# Editing a minibinder against Trm112

The target is the multifunctional methyltransferase subunit Trm112 from Pezizomycotina: MKLLTLNFLTCAVKTCKSSSDSFPLHPKDAELASDDVEVNPELLVNLLPRLDWKALKTTSAEVFLPSCIYPLGFPQLPDSPPTIEQLQSDDKLLKDLHSLLMETNLMEGKLVCGVCGHEYAVREGIPNFLLPSHLV

The starting design is a 73-residue minibinder: GRQRRIARFFWEVLEEFVRIAAQTLNLDEDERKELLQYIRQALRPLEEPPSVSELVDGFNQVMQQIRDRFFRQ

Co-folded model of the target and the binder:
């Protein structure tokens, strides 16, 4: 599952859909893999304004915090989304965001709702959102 | 080219999101196939995008429509 997809996923439990805290889902016990994707600065400049930056900062921290390792070279994401000028002038920031958004996959673990605590398993890069019918 | 590789990346993200959405709706196999066909028709402009900006706009619009229809009240 692309890490980018987390920026669009909310809890699917019927009673959670009315709560803003059903987004984002929180990754736990995450195991990551990296794909090699060509860097496209124009793509990132156009994509970033459409993302929920606060959610991206939260989920990226949760994925990397348990490792206590900064192996992918990610800075702590800033509190505010970078400007176009910052992306164009800071090659490290551009490459770190590209790696996070385009190259990072969640392969194993679970996605946890902050409201109901439901755990969506991720196995071999595939999230399982099947729910009992009384929860949908 | 480059634009087709970018379009393939977003197509993979959209297909993943559609599979998740179909799971949350408790759809039977025929309903799921019909939903996927509808969404593929809506995504057809992303297969041959004229620019990166139009590709990103199309991606975001489809993602928001799926989220609004299947994940929000």
């Amino acid at each position: 599952m692309k890490l980018l997809t987390l920026n669009f996923l909310t809890c699917a439990v019927k009673t959670c859909k009315s709560s803003s805290d059903s987004f984002p889902l929180h990754p736990k016990d995450a195991e990551l893999a990296s794909d090699d994707v060509e860097v496209n600065p124009e793509l990132l400049v156009n994509l970033l304004p459409r993302l929920d930056w606060k959610a991206l900062k939260t989920t990226s921290a949760e994925v990397f915090l348990p490792s206590c390792i900064y192996p992918l070279g990610f800075p702590q994401l800033p509190d505010s989304p970078p400007t176009i000028e910052q992306l164009q002038s800071d090659d490290k920031l551009l490459k770190d965001l590209h790696s996070l958004l385009m190259e990072t996959n969640l392969m194993e673990g679970k996605l946890v709702c902050g409201v109901c605590g439901h755990e969506y398993a991720v196995r071999e890069g595939i999230p399982n959102f099947l729910l009992p019918s009384h929860l949908v | 080219g480059r634009q087709r590789r970018i379009a393939r990346f977003f197509w993979e993200v959209l297909e993943e999101f559609v599979r998740i959405a179909a799971q949350t709706l408790n759809l039977d196999e025929d309903e799921r196939k019909e939903l996927l066909q509808y969404i593929r028709q809506a995504l057809r402009p992303l297969e041959e995008p004229p620019s990166v900006s139009e590709l990103v706009d199309g991606f975001n619009q489809v993602m928001q429509q799926i989220r609004d229809r299947f994940f929000r009240q």

The binder meets the target with its first and third helices. The middle of the site is hydrophobic, built around target Leu4, Phe8, Leu9, Leu43 and Leu47, with the loop carrying Pro127 and Phe129 to one side. Target Glu38 forms salt bridges with binder Arg2 and Arg5, and target Arg50 with binder Asp57.

All structures and binding effects here come from computation, not measurement. Each variant is compared with its parent, the best design so far.

## p.Phe9Met, p.Met63Ile and p.Phe70His

With these edits, the binder is predicted to grip the target far worse. In the parent, Phe9 in helix 1 lies against target Lys2, Leu4 and Met102. In helix 3, Met63 meets target Phe8 and Phe70 grazes target Lys17. The variant cannot be placed reliably, and no single edit can be blamed.

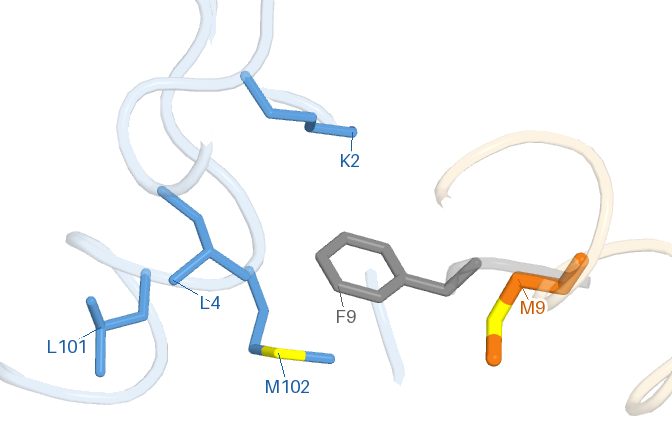
p.Phe9Met on the parent's pose, with the old side chain gray, the new one orange, and target Lys2, Leu4, Leu101 and Met102 blue. Each close-up shows one of several predicted models, with close polar atoms joined by dashes; only those that persist from model to model count as bonds in the text.

## p.Phe9Lys, p.Glu16Asp and p.Phe70Gln

Modeling suggests that the binder loses much of its affinity, leaving no dependable complex. Lysine brings a charge to Phe9's largely nonpolar seat, while aspartate shortens Glu16, which touches target Met1 and hydrogen-bonds to Thr5. Either could hurt, as could replacing Phe70.

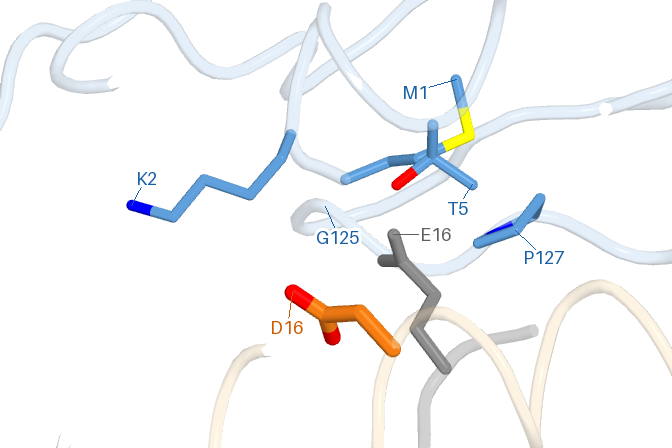
p.Glu16Asp on the parent's pose, near target Met1, Lys2 and Thr5.

## p.Phe9Leu and p.Glu16Gln

Predicted binding deteriorates sharply, and the binder's placement becomes uncertain. Both edits are conservative, leucine keeping hydrophobicity and glutamine keeping length, so this parent seems to need the ring of Phe9, the charge of Glu16, or both.

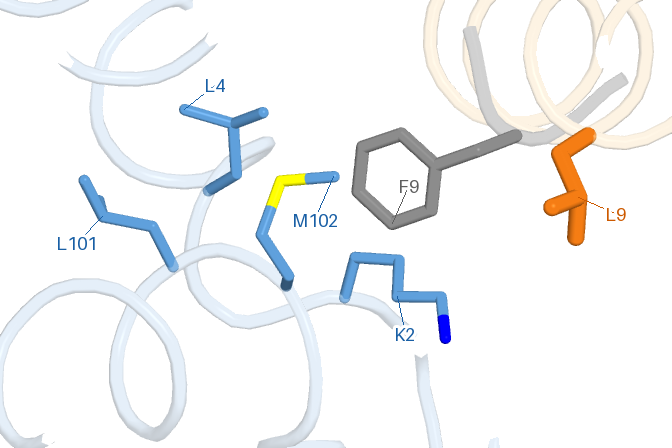
p.Phe9Leu on the parent's pose, among target Lys2, Leu4, Leu101 and Met102.

## p.Phe17Leu, p.Ser53Glu and p.Phe71Gln

Together, these edits are a large setback for computed binding. The parent's Phe17, in helix 1, rests on target Phe8 and Leu9. In helix 3, Ser53 brushes target Asn46, and Phe71 meets target Leu9 while making a backbone hydrogen bond to Thr10. Lost aromatic packing is a plausible cause, though there is no trustworthy structure to check.

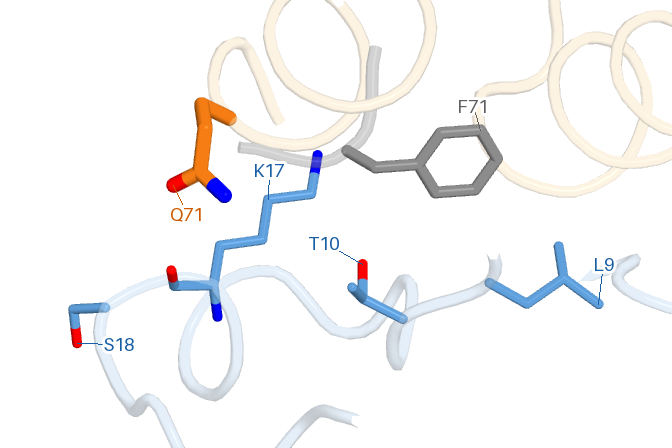
p.Phe71Gln on the parent's pose, near target Leu9, Thr10 and Lys17.

## p.Glu16Arg, p.Phe17Glu and p.Gln23Met

This combination is predicted to be severely detrimental, and no clear binding mode emerges. It reverses the charge at binder position 16, puts a carboxylate by target Phe8 and Leu9, and removes the amide that hydrogen-bonds to the backbone of target Phe129. Any of these could contribute.

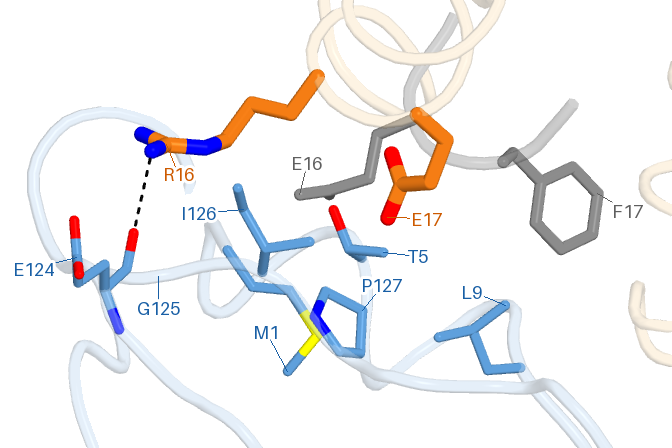
p.Glu16Arg and p.Phe17Glu, with target Met1, Thr5, Leu9 and Glu124 to Pro127.

## p.Asp57Ala

Modelled binding worsens greatly. Alanine cannot make the salt bridge from helix 3 to target Arg50, and the variant finds no convincing position, which suggests that this charge pair anchors the helix.

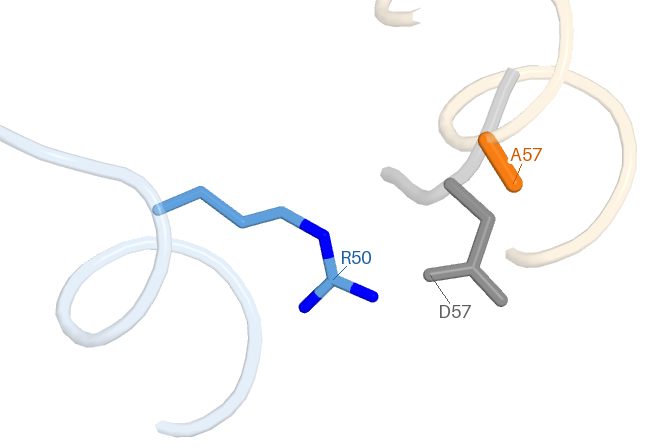
p.Asp57Ala on the parent's pose, opposite target Arg50.

## p.Glu16Val

With valine here, the binder is expected to grip far worse. This short, nonpolar side chain cannot hydrogen-bond to target Thr5 and suits a helix less well than glutamate. Either might explain the lack of a reliable complex.

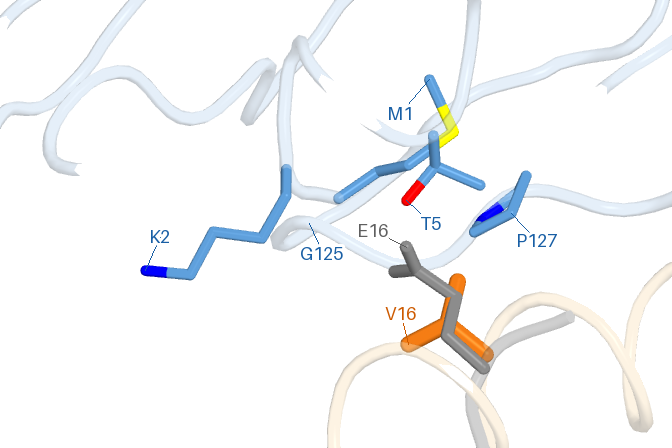
p.Glu16Val on the parent's pose, near target Met1, Lys2 and Thr5.

## p.Phe10Tyr

Modeling suggests a large loss of affinity. Phe10 in helix 1 sits against target Leu43 and Leu47, where an added hydroxyl would probably shed water without finding a polar partner. The variant's geometry is too uncertain to confirm this.

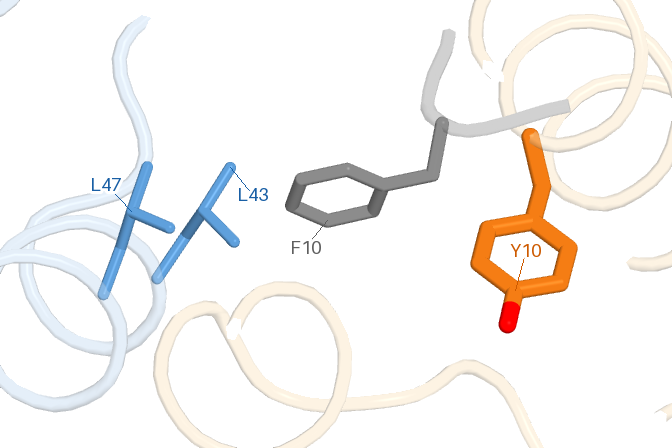
p.Phe10Tyr on the parent's pose, against target Leu43 and Leu47.

## p.Asn60Gln, p.Phe71Trp and p.Gln73Glu

Computed binding deteriorates steeply. In the parent, Asn60 lies against target Arg50, Phe71 against target Leu9, and the terminal Gln73 against target Lys17. The larger side chains may fit poorly, but without a dependable structure their effects cannot be told from that of the new charge.

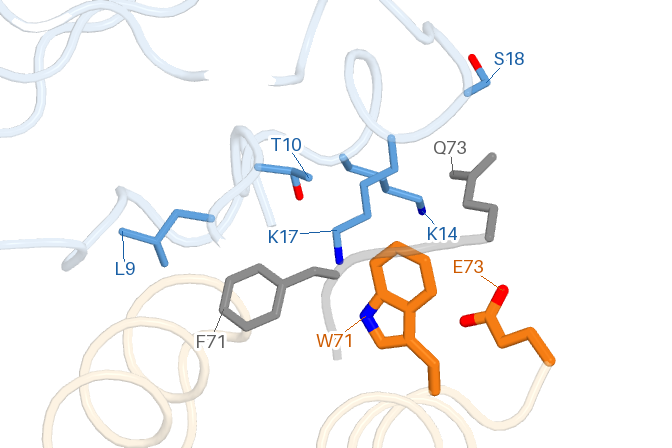
p.Phe71Trp and p.Gln73Glu on the parent's pose, near target Leu9, Thr10, Lys14 and Lys17.

## p.Asn60Val

Introduced alone, p.Asn60Val is an improvement for predicted binding. Like asparagine, valine leans on target Arg50, and it may better suit that residue's aliphatic stem. Next door, binder Phe59 gains contact with target Leu4 and Leu47, while binder Ile6 and Val13 let go of target Asn40 and Lys2, respectively. This variant replaces the starting design as the parent.

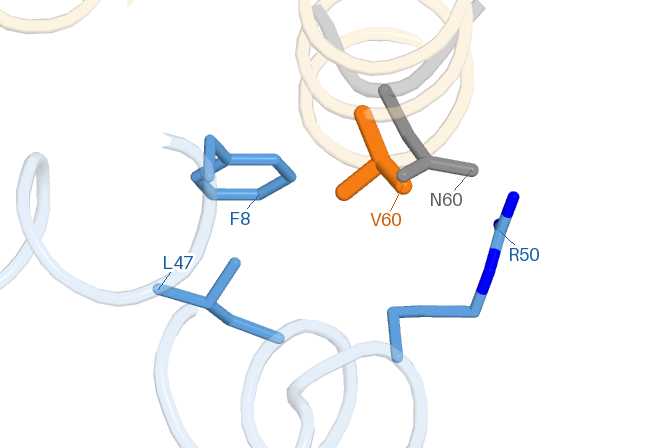
p.Asn60Val, with target Phe8, Leu47 and Arg50.

## p.Arg2Asn and p.Ser53Thr

This pair is predicted to be neutral. Binder position 2 trades its salt bridge with target Glu38 for a hydrogen bond to target Asn40, which binder Ile6 also touches again. Thr53 hydrogen-bonds to target Asn46, which serine only brushes. Gains and losses may cancel, and the parent stays.

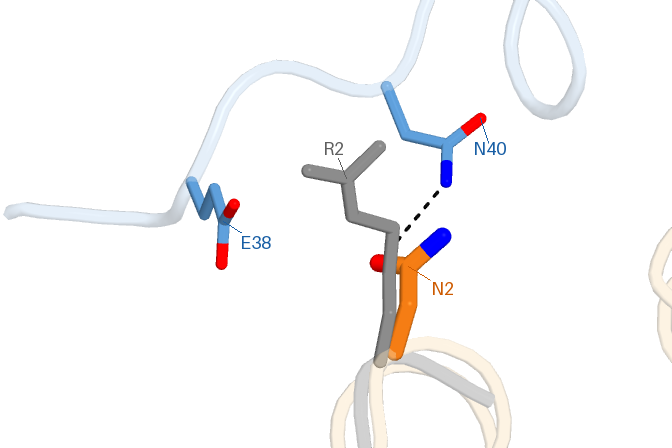
p.Arg2Asn, with target Glu38 and Asn40.

## p.Phe71Leu

Modelled binding holds. In the current parent, Phe71 lies against target Leu9, Thr10, Ala12 and Phe129, whereas leucine only skims the stretch from Leu9 to Ala12. New contacts may compensate, as binder Phe17, Val60 and Arg67 reach target Thr5, Phe8 and Thr10, respectively. The variant is not kept.

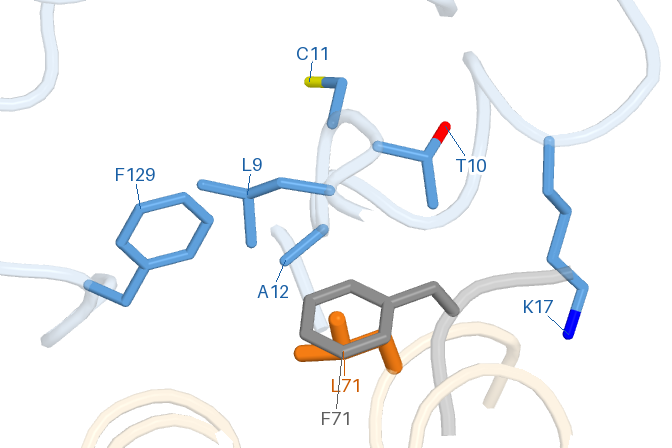
p.Phe71Leu, with target Leu9 to Ala12, Lys17 and Phe129.

## p.Glu16Asp and p.Val52Ile

With these edits, the binder is predicted to grip better. Ile52 in helix 3 keeps valine's partners, target Glu42 and Leu43, perhaps filling the space more fully. Asp16 gives up target Met1 and Thr5, so those contacts are dispensable in this setting. The contacts do not clearly explain the gain, and neither edit is isolated. Both carry forward.

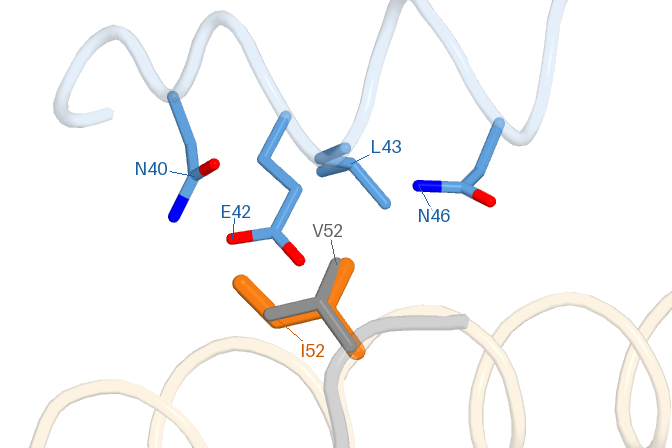
p.Val52Ile, with target Asn40, Glu42, Leu43 and Asn46.

## p.Thr24Gly, p.Ile39Gly and p.Phe71Leu

Modeling suggests that the binder gains affinity. Gly24 in helix 1 keeps only a trace of threonine's contact with target Ala12 and Phe129, Leu71 merely grazes target Thr10 and Lys17, and position 39 in helix 2 has no lasting target contact before or after.

Elsewhere, binder Phe70 settles onto target Thr10 and Ala12, and Phe17 reaches target Thr5, while Ile20 leaves target Leu9 and Gln23 loses a hydrogen bond to the backbone of target Leu130. Smaller side chains may let the helices reseat, but the credit belongs to the set, and all three pass into the new parent.

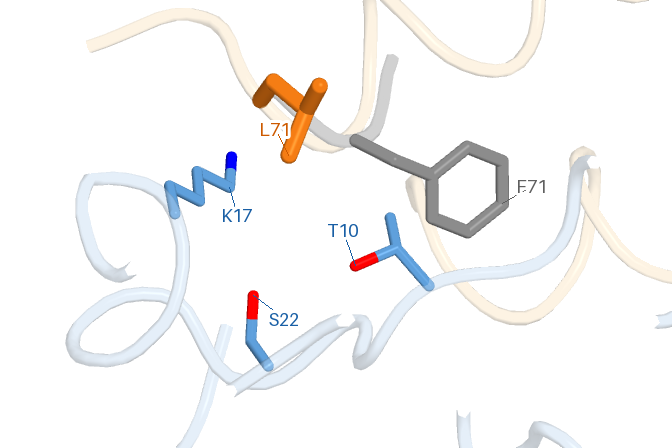
p.Phe71Leu, with the old binder laid onto the new pose, near target Thr10, Lys17 and Ser22.

## p.Arg19Glu

Predicted binding deteriorates. Arg19 in helix 1 lightly touches target Ile126 and Pro127, and glutamate makes no persistent contact. So small a loss explains little, and the charge reversal itself may matter. The parent keeps arginine.

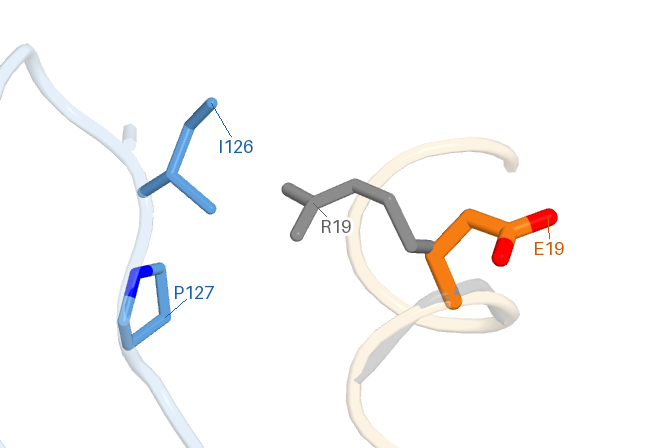
p.Arg19Glu, with target Ile126 and Pro127.

## p.Phe17Leu

On its own, this edit is a large setback for computed binding and is dropped. The ring presses against target Thr5, Phe8 and Leu9, which leucine hardly reaches. Hydrophobicity alone appears insufficient without the ring's length and broad face.

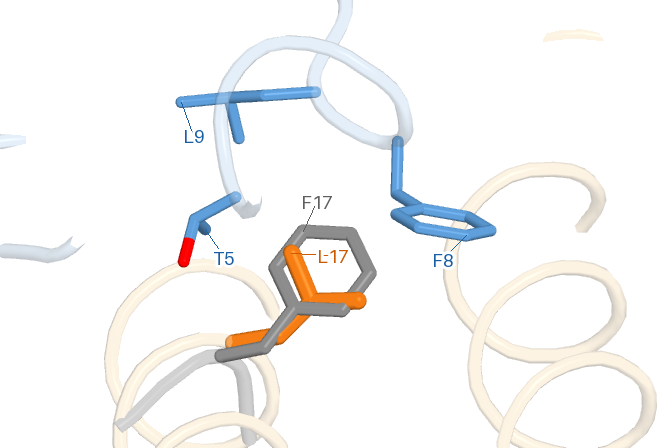
p.Phe17Leu, with target Thr5, Phe8 and Leu9.

## p.Phe59Trp

Tryptophan here is predicted to be detrimental. It keeps target Leu4 and Leu47 and adds Phe8, so lost contacts are not the explanation. The bulkier ring may strain the fit, and the parent retains phenylalanine.

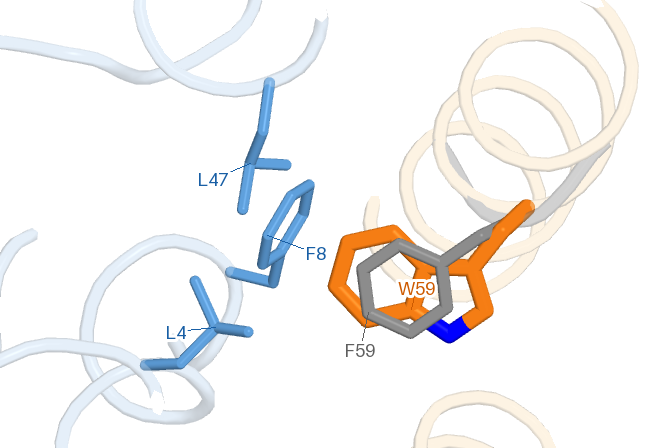
p.Phe59Trp, with target Leu4, Phe8 and Leu47.

## p.Ile20Tyr, p.Ser53Asn and p.Asp57Gln

Modelled binding worsens greatly. Tyr20 keeps target Pro127 and Phe129, adds Met1 and Ile126, and hydrogen-bonds to the Gly125 backbone. Binder Asn53 meets target Asn46 and hydrogen-bonds to Arg50, but binder Gln57 only rests against that arginine, with the salt bridge gone.

Binder Gln23 also loses its hydrogen bond to target Phe129 and its contact with Leu130, and binder Phe59 leaves target Leu47. The new contacts apparently cannot repay these losses, though no edit is singled out. None is kept.

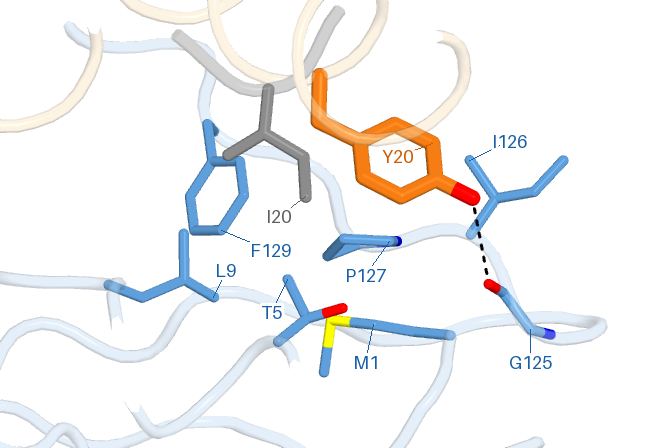
p.Ile20Tyr, with target Met1, Gly125, Ile126, Pro127 and Phe129.

## What the target wants from a binder

The best design carries p.Glu16Asp, p.Thr24Gly, p.Ile39Gly, p.Val52Ile, p.Asn60Val and p.Phe71Leu. It is predicted to bind far better than the start, with a confidently modelled interface.

Its sequence is: GRQRRIARFFWEVLEDFVRIAAQGLNLDEDERKELLQYGRQALRPLEEPPSISELVDGFVQVMQQIRDRFLRQ

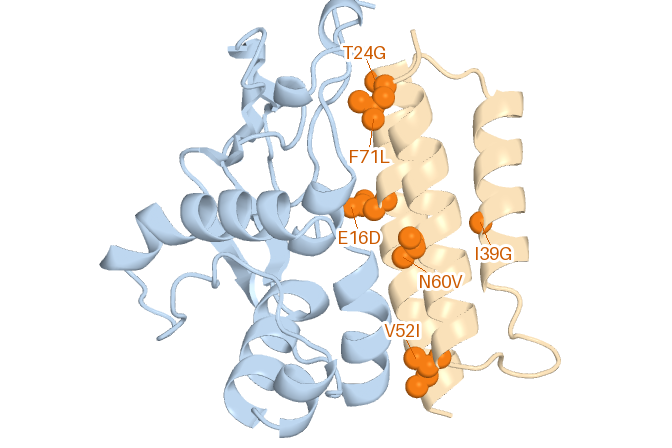
The whole final complex, with the target pale blue, the binder pale orange and the side chains that differ from the start as orange spheres.

The predictions favor an aromatic face on helix 1: Phe9 against target Lys2, Val37 and Met102, Phe10 against target Leu43, and Phe17 against target Thr5, Phe8 and Leu9. Single edits support Phe10 and Phe17, whereas the case for Phe9 rests on combined edits. On helix 3 they favor nonpolar side chains of fitting size, with Ile52 by target Leu43, Phe59 on target Leu4 and Leu47, and Val60 on target Arg50. Binder Met63, Gln64 and Arg67 cover target Phe8, and binder Phe70 covers target Thr10 and Ala12.

Around this core, they favor keeping an acid at position 57 for target Arg50, and arginine over glutamate at 19. The best design also retains Arg5 opposite target Glu38, and Ile20 and Gln23 on the target's Phe129 loop. Binder positions 16, 24 and 71 accept smaller residues, at least in the settings seen here.

The predictions argue against a hydroxyl on Phe10, a smaller residue at 17, a larger ring at 59, losing the charge at 57 and, in the starting design, valine at 16. They favor preserving the fit of the core over simply adding contacts.